Q: What are the two sequences?

A: The target, a MarR-family transcriptional regulator from Micrococcales: MTQPRWLDQEQQRHWRSLLEGCWSLFEALGRDLEEAAELSMNEYEVLVRLSESEDRALRMSALADQVVSSRSRLTHTVRRMESAGLVERRTSCDDGRGVDCVLTDAGYDRLVAAAPAHVESVRRRLVDVLTPEQLTAVGEAFERVTLELEADHQDE

The starting binder, a nanobody numbered sequentially along its chain: QVQLVETGGGLVQTGGSLRLSCKASGRTFTIMTMGWFRQAPGKERDFVAKILWSDGSTTYADSVKGRFTISRDNASNMVYLLMNNLKPEDTAVYYCAARVYLDNIFGLFSLYTYWGQGTQVTVSS

The predicted pose of the binder on its target:
């Protein structure tokens, strides 16, 4: 049986800092957003993606390909947002085969109202805490991690 | 929006070489990665190679390591795939893909994936 390549002391220290820091960071960002706009981070991401699409609409399959969360979590998020009037799901008129997720005026207004608070939260919790060199290093590190993770999956 | 246009596909003999090119163009964007995927008849789309724009780091599928080389030209937003020692099993439609950062109306960049229409590569005996 092959022994695992255990992390050395320095690797373990950095891994622990990353793990605890990421958990705390995303919890704080989520709380700030909920307090400012009554939105979860997942809901905010959906609003952003729809607002950036042509006609403020995306096929559910295309939306699922773009979001970070799982497909099942996306379905729950969109259902909740539809009940709140932020989005609507409709059968696609063009080919009749898919379901479109459409951003409502209320959803757009919620996004516009939330965005300044979210940006300030990101600055306060991360960007302004780091040096420019640290922020660059973190960004480049996670680009490499993302590259490796995508190589493990079927393309989307 | 961003458009990807592939060129360089065609028919080539076994053992031959071919160079694919892909240009990313459109409104203001910053490339995170560009890469190549391929789809043979009756098969799923498979990863071939990717390049990280910031430092040029590359990743290859095992099936093409040592034979294919991905490279980039930052100034022209071009990615290339040099395919050497081609084999019949390399026959496929080759797709260019890019992950790019776009401005959004809220002063943040969002990350999007764009695909080209594909170019046919056929390797004959």
């Amino acid at each position: 049986m092959t022994q695992p390549r255990w992390l050395d002391q320095e690797q373990q220290r950095h891994w622990r800092s990353l793990l605890e820091g990421c958990w705390s960071l995303f919890e704080a960002l989520g709380r700030d957003l909920e307090e400012a706009a009554e939105l979860s981070m997942n809901e905010y991401e959906v609003l952003v993606r729809l607002s950036e699409s042509e006609d403020r609409a995306l096929r559910m399959s295309a939306l699922a390909d773009q979001v970070v969360s799982s497909r099942s979590r996306l379905t729950h998020t969109v259902r909740r947002m539809e009940s709140a009037g932020l989005v609507e799901r409709r059968t696609s008129c063009d080919d009749g085969r898919g379901v479109d997720c459409v951003l409502t005026d209320a959803g757009y207004d919620r996004l516009v109202a939330a965005a300044p608070a979210h940006v300030e939260s990101v600055r306060r919790r991360l960007v302004d805490v780091l040096t420019p060199e640290q922020l660059t290093a973190v960004g480049e590190a996670f680009e490499r991690v993302t590259l490796e993770l995508e190589a493990d999956h079927q393309d989307e | 929006q961003v458009q990807l246009v592939e060129t360089g596909g065609g028919l080539v003999q076994t053992g031959g070489s071919l160079r694919l090119s892909c240009k990313a163009s459109g409104r203001t964007f910053t490339i995170m990665t560009m890469g190549w995927f391929r789809q043979a008849p009756g098969k799923e789309r498979d990863f071939v190679a990717k390049i990280l724009w910031s430092d040029g780091s590359t990743t290859y599928a095992d099936s093409v390591k040592g034979r294919f080389t991905i490279s980039r030209d930052n100034a022209s937003n071009m990615v290339y795939l040099l395919m050497n020692n081609l084999k019949p099993e390399d026959t496929a439609v080759y797709y260019c893909a890019a992950r790019v950062y776009l401005d959004n109306i809220f002063g943040l960049f969002s990350l999007y994936t764009y695909w080209g229409q594909g170019t046919q590569v056929t390797v004959s005996s």

Q: Where does the nanobody sit?

A: Mostly on helices, with CDR3 reaching the target's Arg49, Glu52 and Leu111, and all three CDRs meeting the stretch from Glu143 to Glu150. All structures and outcomes here are computed, not measured. Each mutant is compared with the parent, the best design so far.

Q: Is binding impaired by phenylalanine in place of Leu108 and glycine in place of Phe109, in CDR3?

A: Not at all; it's predicted to be enhanced, and this becomes the parent. Leu108 only grazes the target's Val119, whereas Phe108 lies against Met41, Tyr44, Glu45 and Val48. Position 109 makes no steady contact either way. Nearby hydrogen bonds shift, with the binder's Gly107 backbone gaining one to target His118. The ring plausibly fills a largely nonpolar patch, though either mutation could contribute.

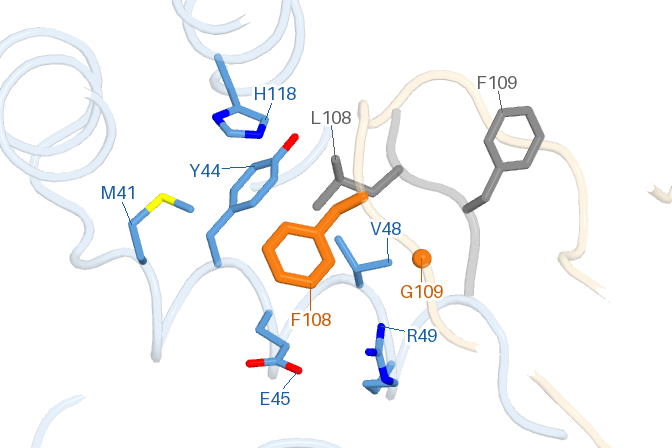
Phe108 and Gly109 by target Met41, Tyr44, Val48 and His118, with the old binder overlaid on the new pose (old side chains gray, new orange, target blue). Here and below, any dashes link polar atoms that lie close in one sampled model; the discussion ignores those that don't recur across predictions.

Q: With leucine in place of Ser54, in CDR2, is binding tightened or loosened?

A: Greatly loosened, by the look of the prediction, which finds no reliable pose. Ser54 hydrogen-bonds to the target's Glu143, something leucine's side chain cannot do.

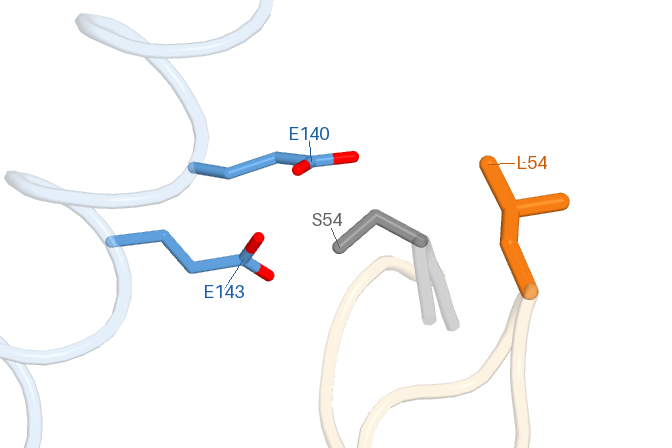
Leucine in place of Ser54, with target Glu140 and Glu143.

Q: How does predicted affinity change with lysines in place of the binder's Leu52 and Phe108?

A: It falls steeply, and the placement becomes uncertain. Leu52 only brushes the target's Glu143 and Arg144, so putting a charge on Phe108's patch seems the likelier cause, but the two aren't separated.

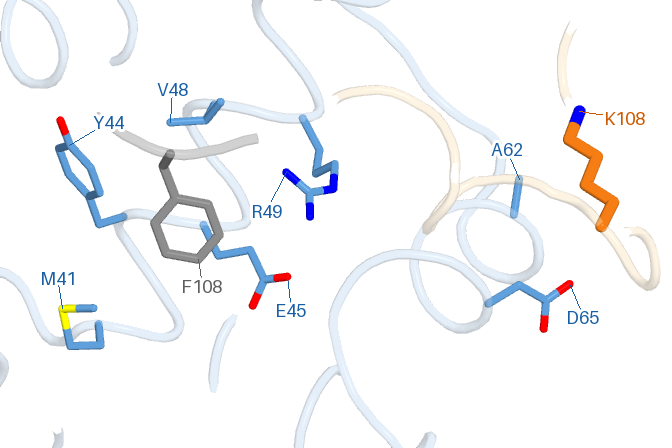
Lysine in place of Phe108, overlaid on the parent's pose, with target Met41, Tyr44, Glu45 and Val48.

Q: Is binding impaired by serine in place of Asn104 and phenylalanine in place of Gly109?

A: Yes, impaired in the prediction. Serine keeps asparagine's hydrogen bond to the target's Glu52, and Phe109 finds no steady partner. The Gly107 bond to target His118 disappears, so glycine's flexibility at 109 may help shape the loop.

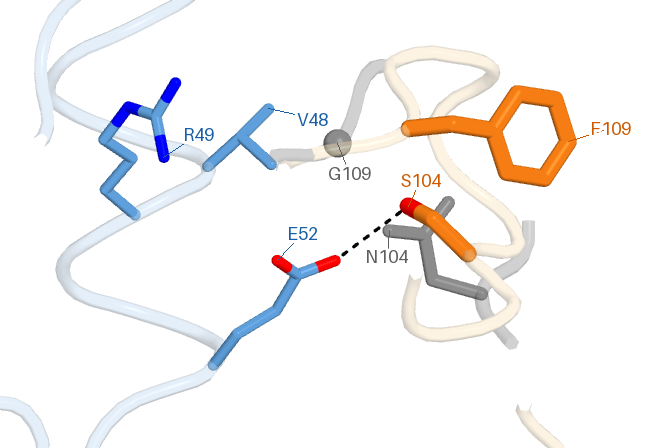
Ser104 and Phe109, with target Val48, Arg49 and Glu52.

Q: With asparagine in place of Met32 and lysine in place of Phe106, is binding tightened or loosened?

A: Much loosened, the model suggests, with no dependable arrangement. Met32, in CDR1, rests on the target's Thr146, and Phe106 on its Val48, Leu111, Val112 and Ala115. Polar replacements probably suit this packing poorly, though either could be responsible.

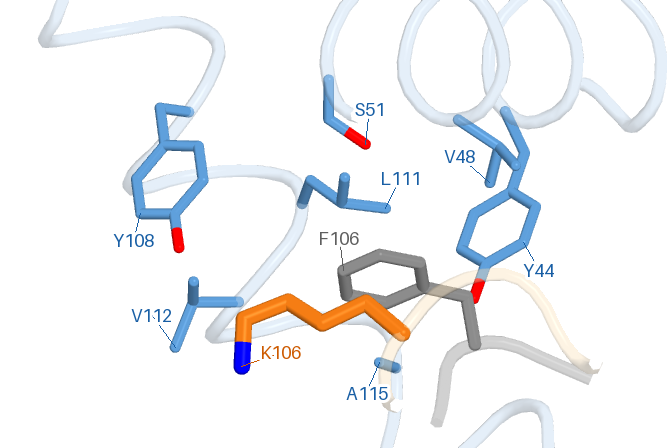
Lysine in place of Phe106, with target Val48, Leu111, Val112 and Ala115.

Q: Describe the change in predicted affinity from phenylalanine in place of Met32.

A: It rises, and the parent now carries Phe32 along with Phe108 and Gly109. Methionine packs only against the target's Thr146, while the ring spans Glu143, Thr146 and Leu147, presumably covering more of the helix face.

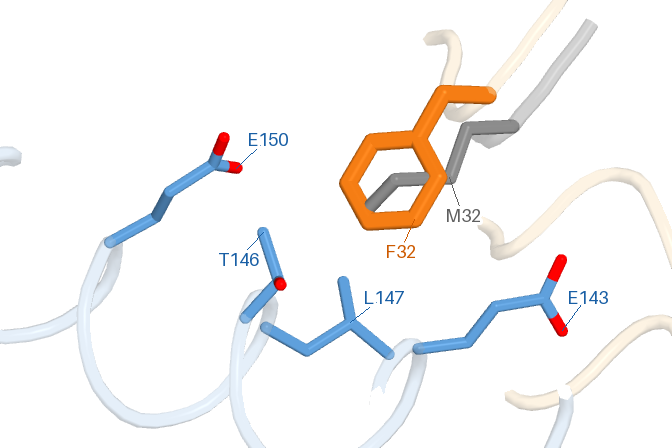
Phenylalanine in place of Met32, with target Glu143, Thr146 and Leu147.

Q: Is binding impaired by serine in place of Phe108?

A: Yes, badly, in a prediction that cannot settle on a pose. Serine is probably too small and polar to cover the target's Met41, Tyr44, Glu45 and Val48. As a lone mutation, it shows that the parent relies on this position.

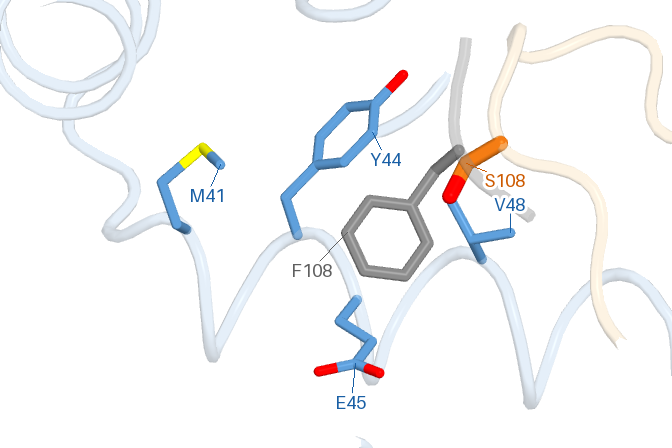
Serine in place of Phe108, with target Met41, Tyr44, Glu45 and Val48.

Q: With alanine in place of Phe32 and glutamate in place of Arg99, is binding tightened or loosened?

A: Sharply loosened, as modelled. Alanine loses the ring's packing, and CDR3's salt bridge from Arg99 to the target's Glu150 gives way to two neighbouring negative charges. Both likely hurt.

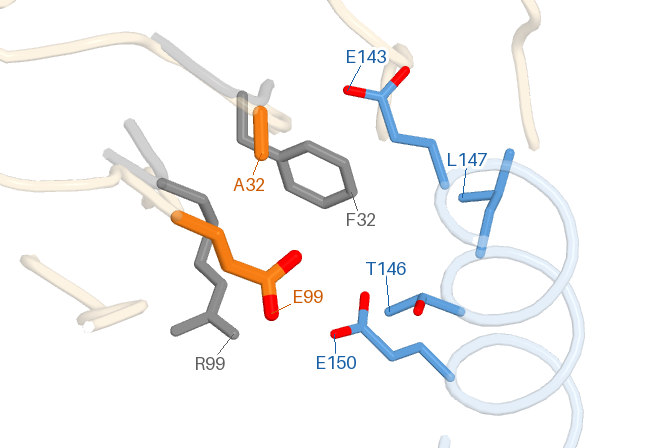
Ala32 and Glu99, with target Glu143, Thr146, Leu147 and Glu150.

Q: What happens to predicted affinity with glutamate in place of Phe106?

A: It falls a long way, and no convincing complex emerges. This parent's Phe106 nestles against the target's Tyr44, Val48 and Leu111, where burying a carboxylate would probably be costly.

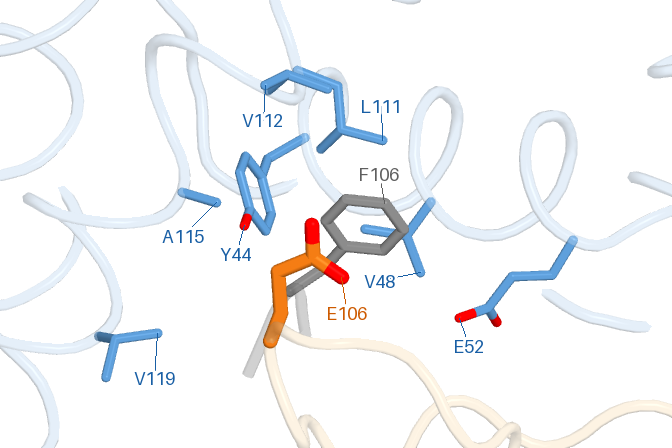
Glutamate in place of Phe106, with target Tyr44, Val48 and Leu111.

Q: Is binding impaired by leucine in place of Asn104?

A: Yes, severely, by prediction, leaving the pose in doubt. Leucine is close in size but cannot donate asparagine's hydrogen bond to the target's Glu52, which suggests polarity matters here.

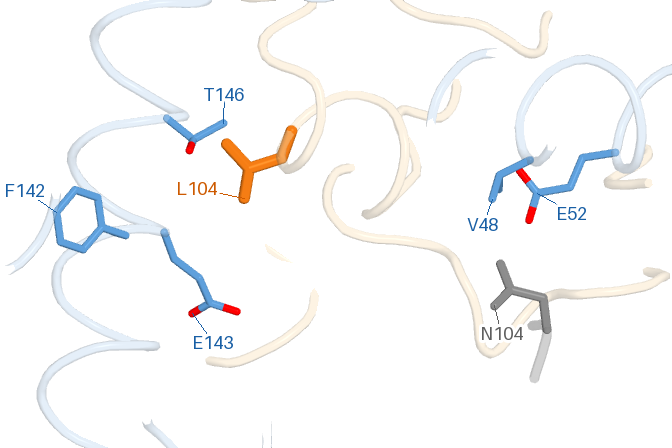
Leucine in place of Asn104, overlaid on the parent's pose, with target Val48 and Glu52.

Q: With phenylalanine in place of Gly109 and lysine in place of Tyr112, is binding tightened or loosened?

A: Greatly loosened, going by the model. The binder's Tyr112 both packs against and hydrogen-bonds to target Glu52; lysine only skims it, despite the opposite charge. Phe109 again finds no steady partner, while Gly107 loses target His118 and Phe108 loses target Tyr44. Either mutation may contribute.

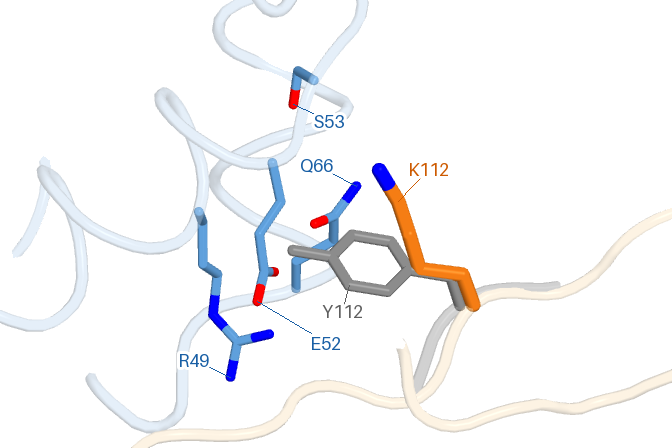
Lysine in place of Tyr112, with target Glu52, Ser53 and Gln66.

Q: Describe the change in predicted affinity from tryptophan in place of Tyr112.

A: It drops steeply, with no trustworthy placement. Tryptophan is aromatic but bulkier and lacks the hydroxyl, so it probably cannot reproduce tyrosine's fit against the target's Glu52.

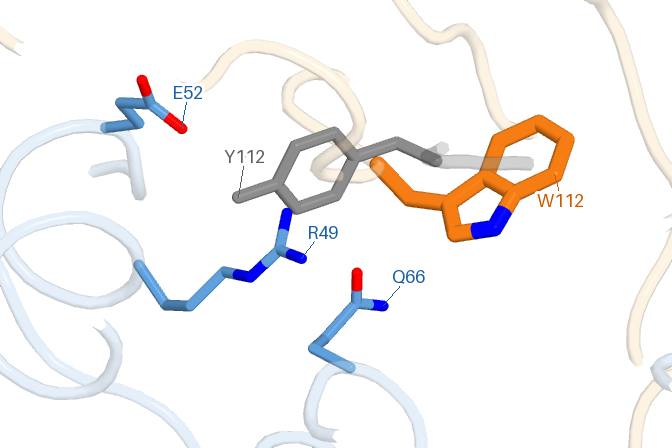
Tryptophan in place of Tyr112, with target Arg49, Glu52 and Gln66.

Q: Is binding impaired by lysine in place of the binder's Leu111?

A: Yes, it's predicted to be impaired. Leucine makes only glancing contacts, and lysine gains a salt bridge to the target's Glu150. But the binder's Leu102 leaves target Glu52 and Gly107 loses target His118, which may outweigh that gain.

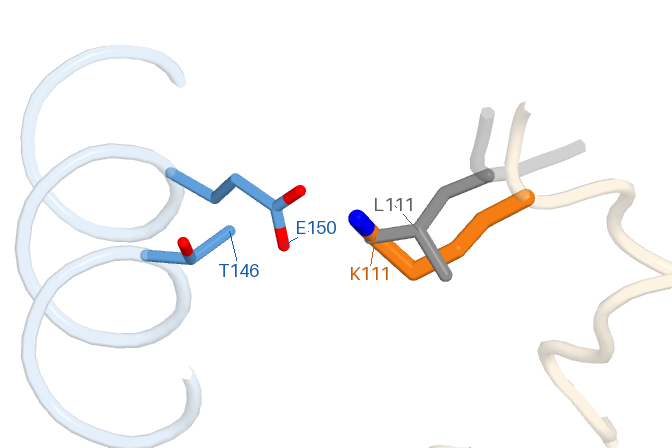
Lysine in place of binder Leu111, with target Thr146 and Glu150.

Q: With asparagine in place of Ser57, in CDR2, is binding tightened or loosened?

A: Much loosened, in the prediction. Asparagine packs against the target's Arg144, which serine hardly reaches, yet CDR3's Gly107 and Tyr112 lose their hydrogen bonds. The local contact doesn't explain this.

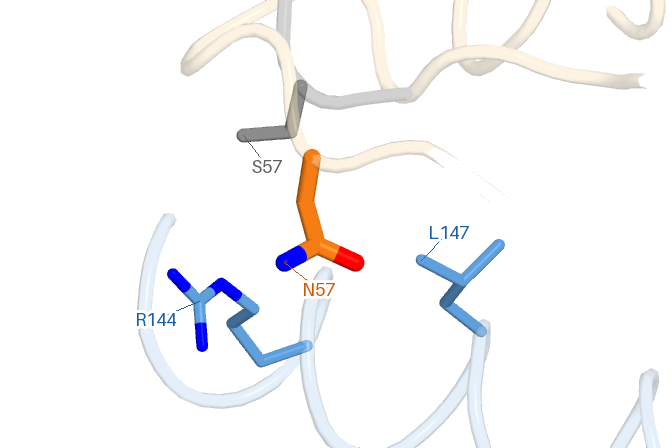
Asparagine in place of Ser57, with target Arg144 and Leu147.

Q: How does predicted affinity change with phenylalanine in place of Arg99?

A: It falls heavily, and the docking becomes unreliable. A neutral ring cannot form the salt bridge to the target's Glu150, so positive charge seems important here.

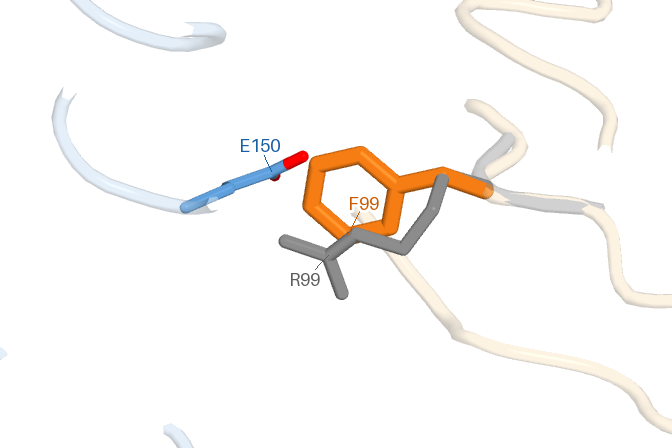
Phenylalanine in place of Arg99, overlaid on the parent's pose, with target Glu150.

Q: Is binding impaired by tyrosine in place of Phe32?

A: Yes, strongly, as computed. Tyrosine still lies against the target's Glu143 and Thr146 and adds hydrogen bonds to the backbone of Glu143 and Leu147, but no longer packs on Leu147. The hydroxyl may displace the ring, though the contacts hardly explain so large a loss.

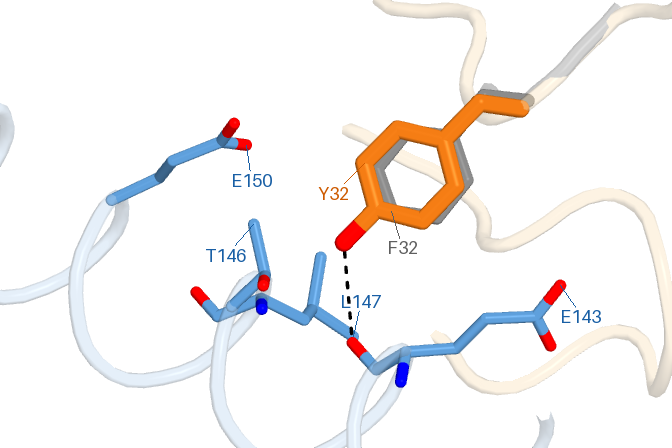
Tyrosine in place of Phe32, with target Glu143, Thr146 and Leu147.

Q: With tyrosine in place of Asn104, is binding tightened or loosened?

A: Greatly loosened, by the look of the model. The hydrogen bond to the target's Glu52 goes, and tyrosine makes no lasting contact. Its hydroxyl probably sits too far out to substitute.

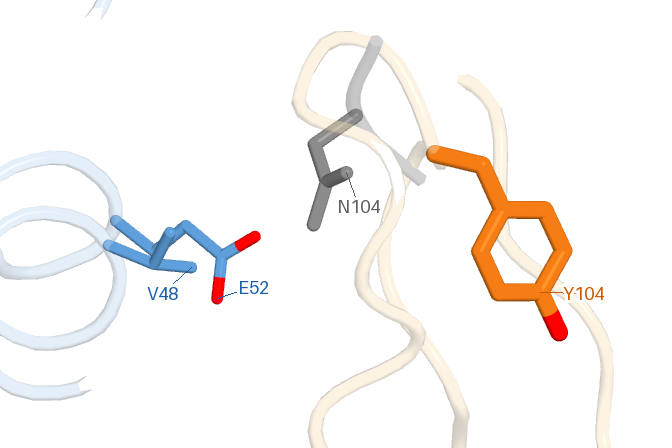
Tyrosine in place of Asn104, with target Val48 and Glu52.

Q: Which design is best overall?

A: The parent with Phe32, Phe108 and Gly109. It is predicted to bind far better than the start, with moderate confidence in the interface.

Its sequence: QVQLVETGGGLVQTGGSLRLSCKASGRTFTIFTMGWFRQAPGKERDFVAKILWSDGSTTYADSVKGRFTISRDNASNMVYLLMNNLKPEDTAVYYCAARVYLDNIFGFGSLYTYWGQGTQVTVSS

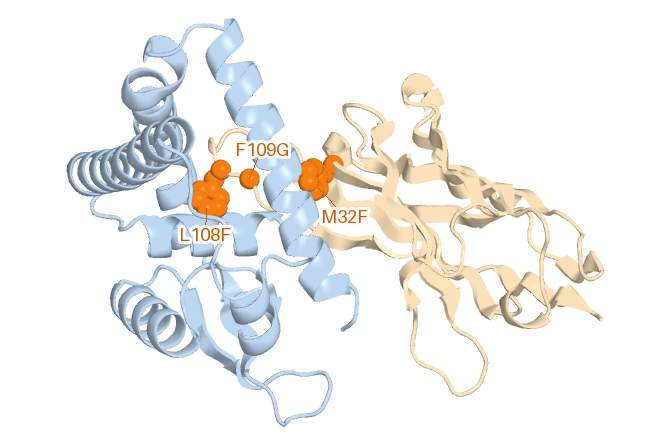
The final complex, with the target pale blue, the binder pale orange and side chains that differ from the start as orange spheres.

Q: What does this target want from a binder?

A: The predictions favor phenylalanine at three binder positions: 32 against the target's Glu143, Thr146 and Leu147; 106 against Tyr44, Val48 and Leu111; and 108 against Met41, Tyr44, Glu45 and Val48. They also favor matched partners for the target's glutamates: Ser54 for Glu143, Arg99 for Glu150, and Asn104 and Tyr112 for Glu52. Glycine looks preferable at 109, though it is never changed alone.

They disfavor charged or small polar residues at the phenylalanine sites, even an added hydroxyl at 32, and nonpolar or bulkier replacements for the glutamates' partners. A new contact at binder position 57 or 111 is no predicted gain when it comes with losses elsewhere in CDR3.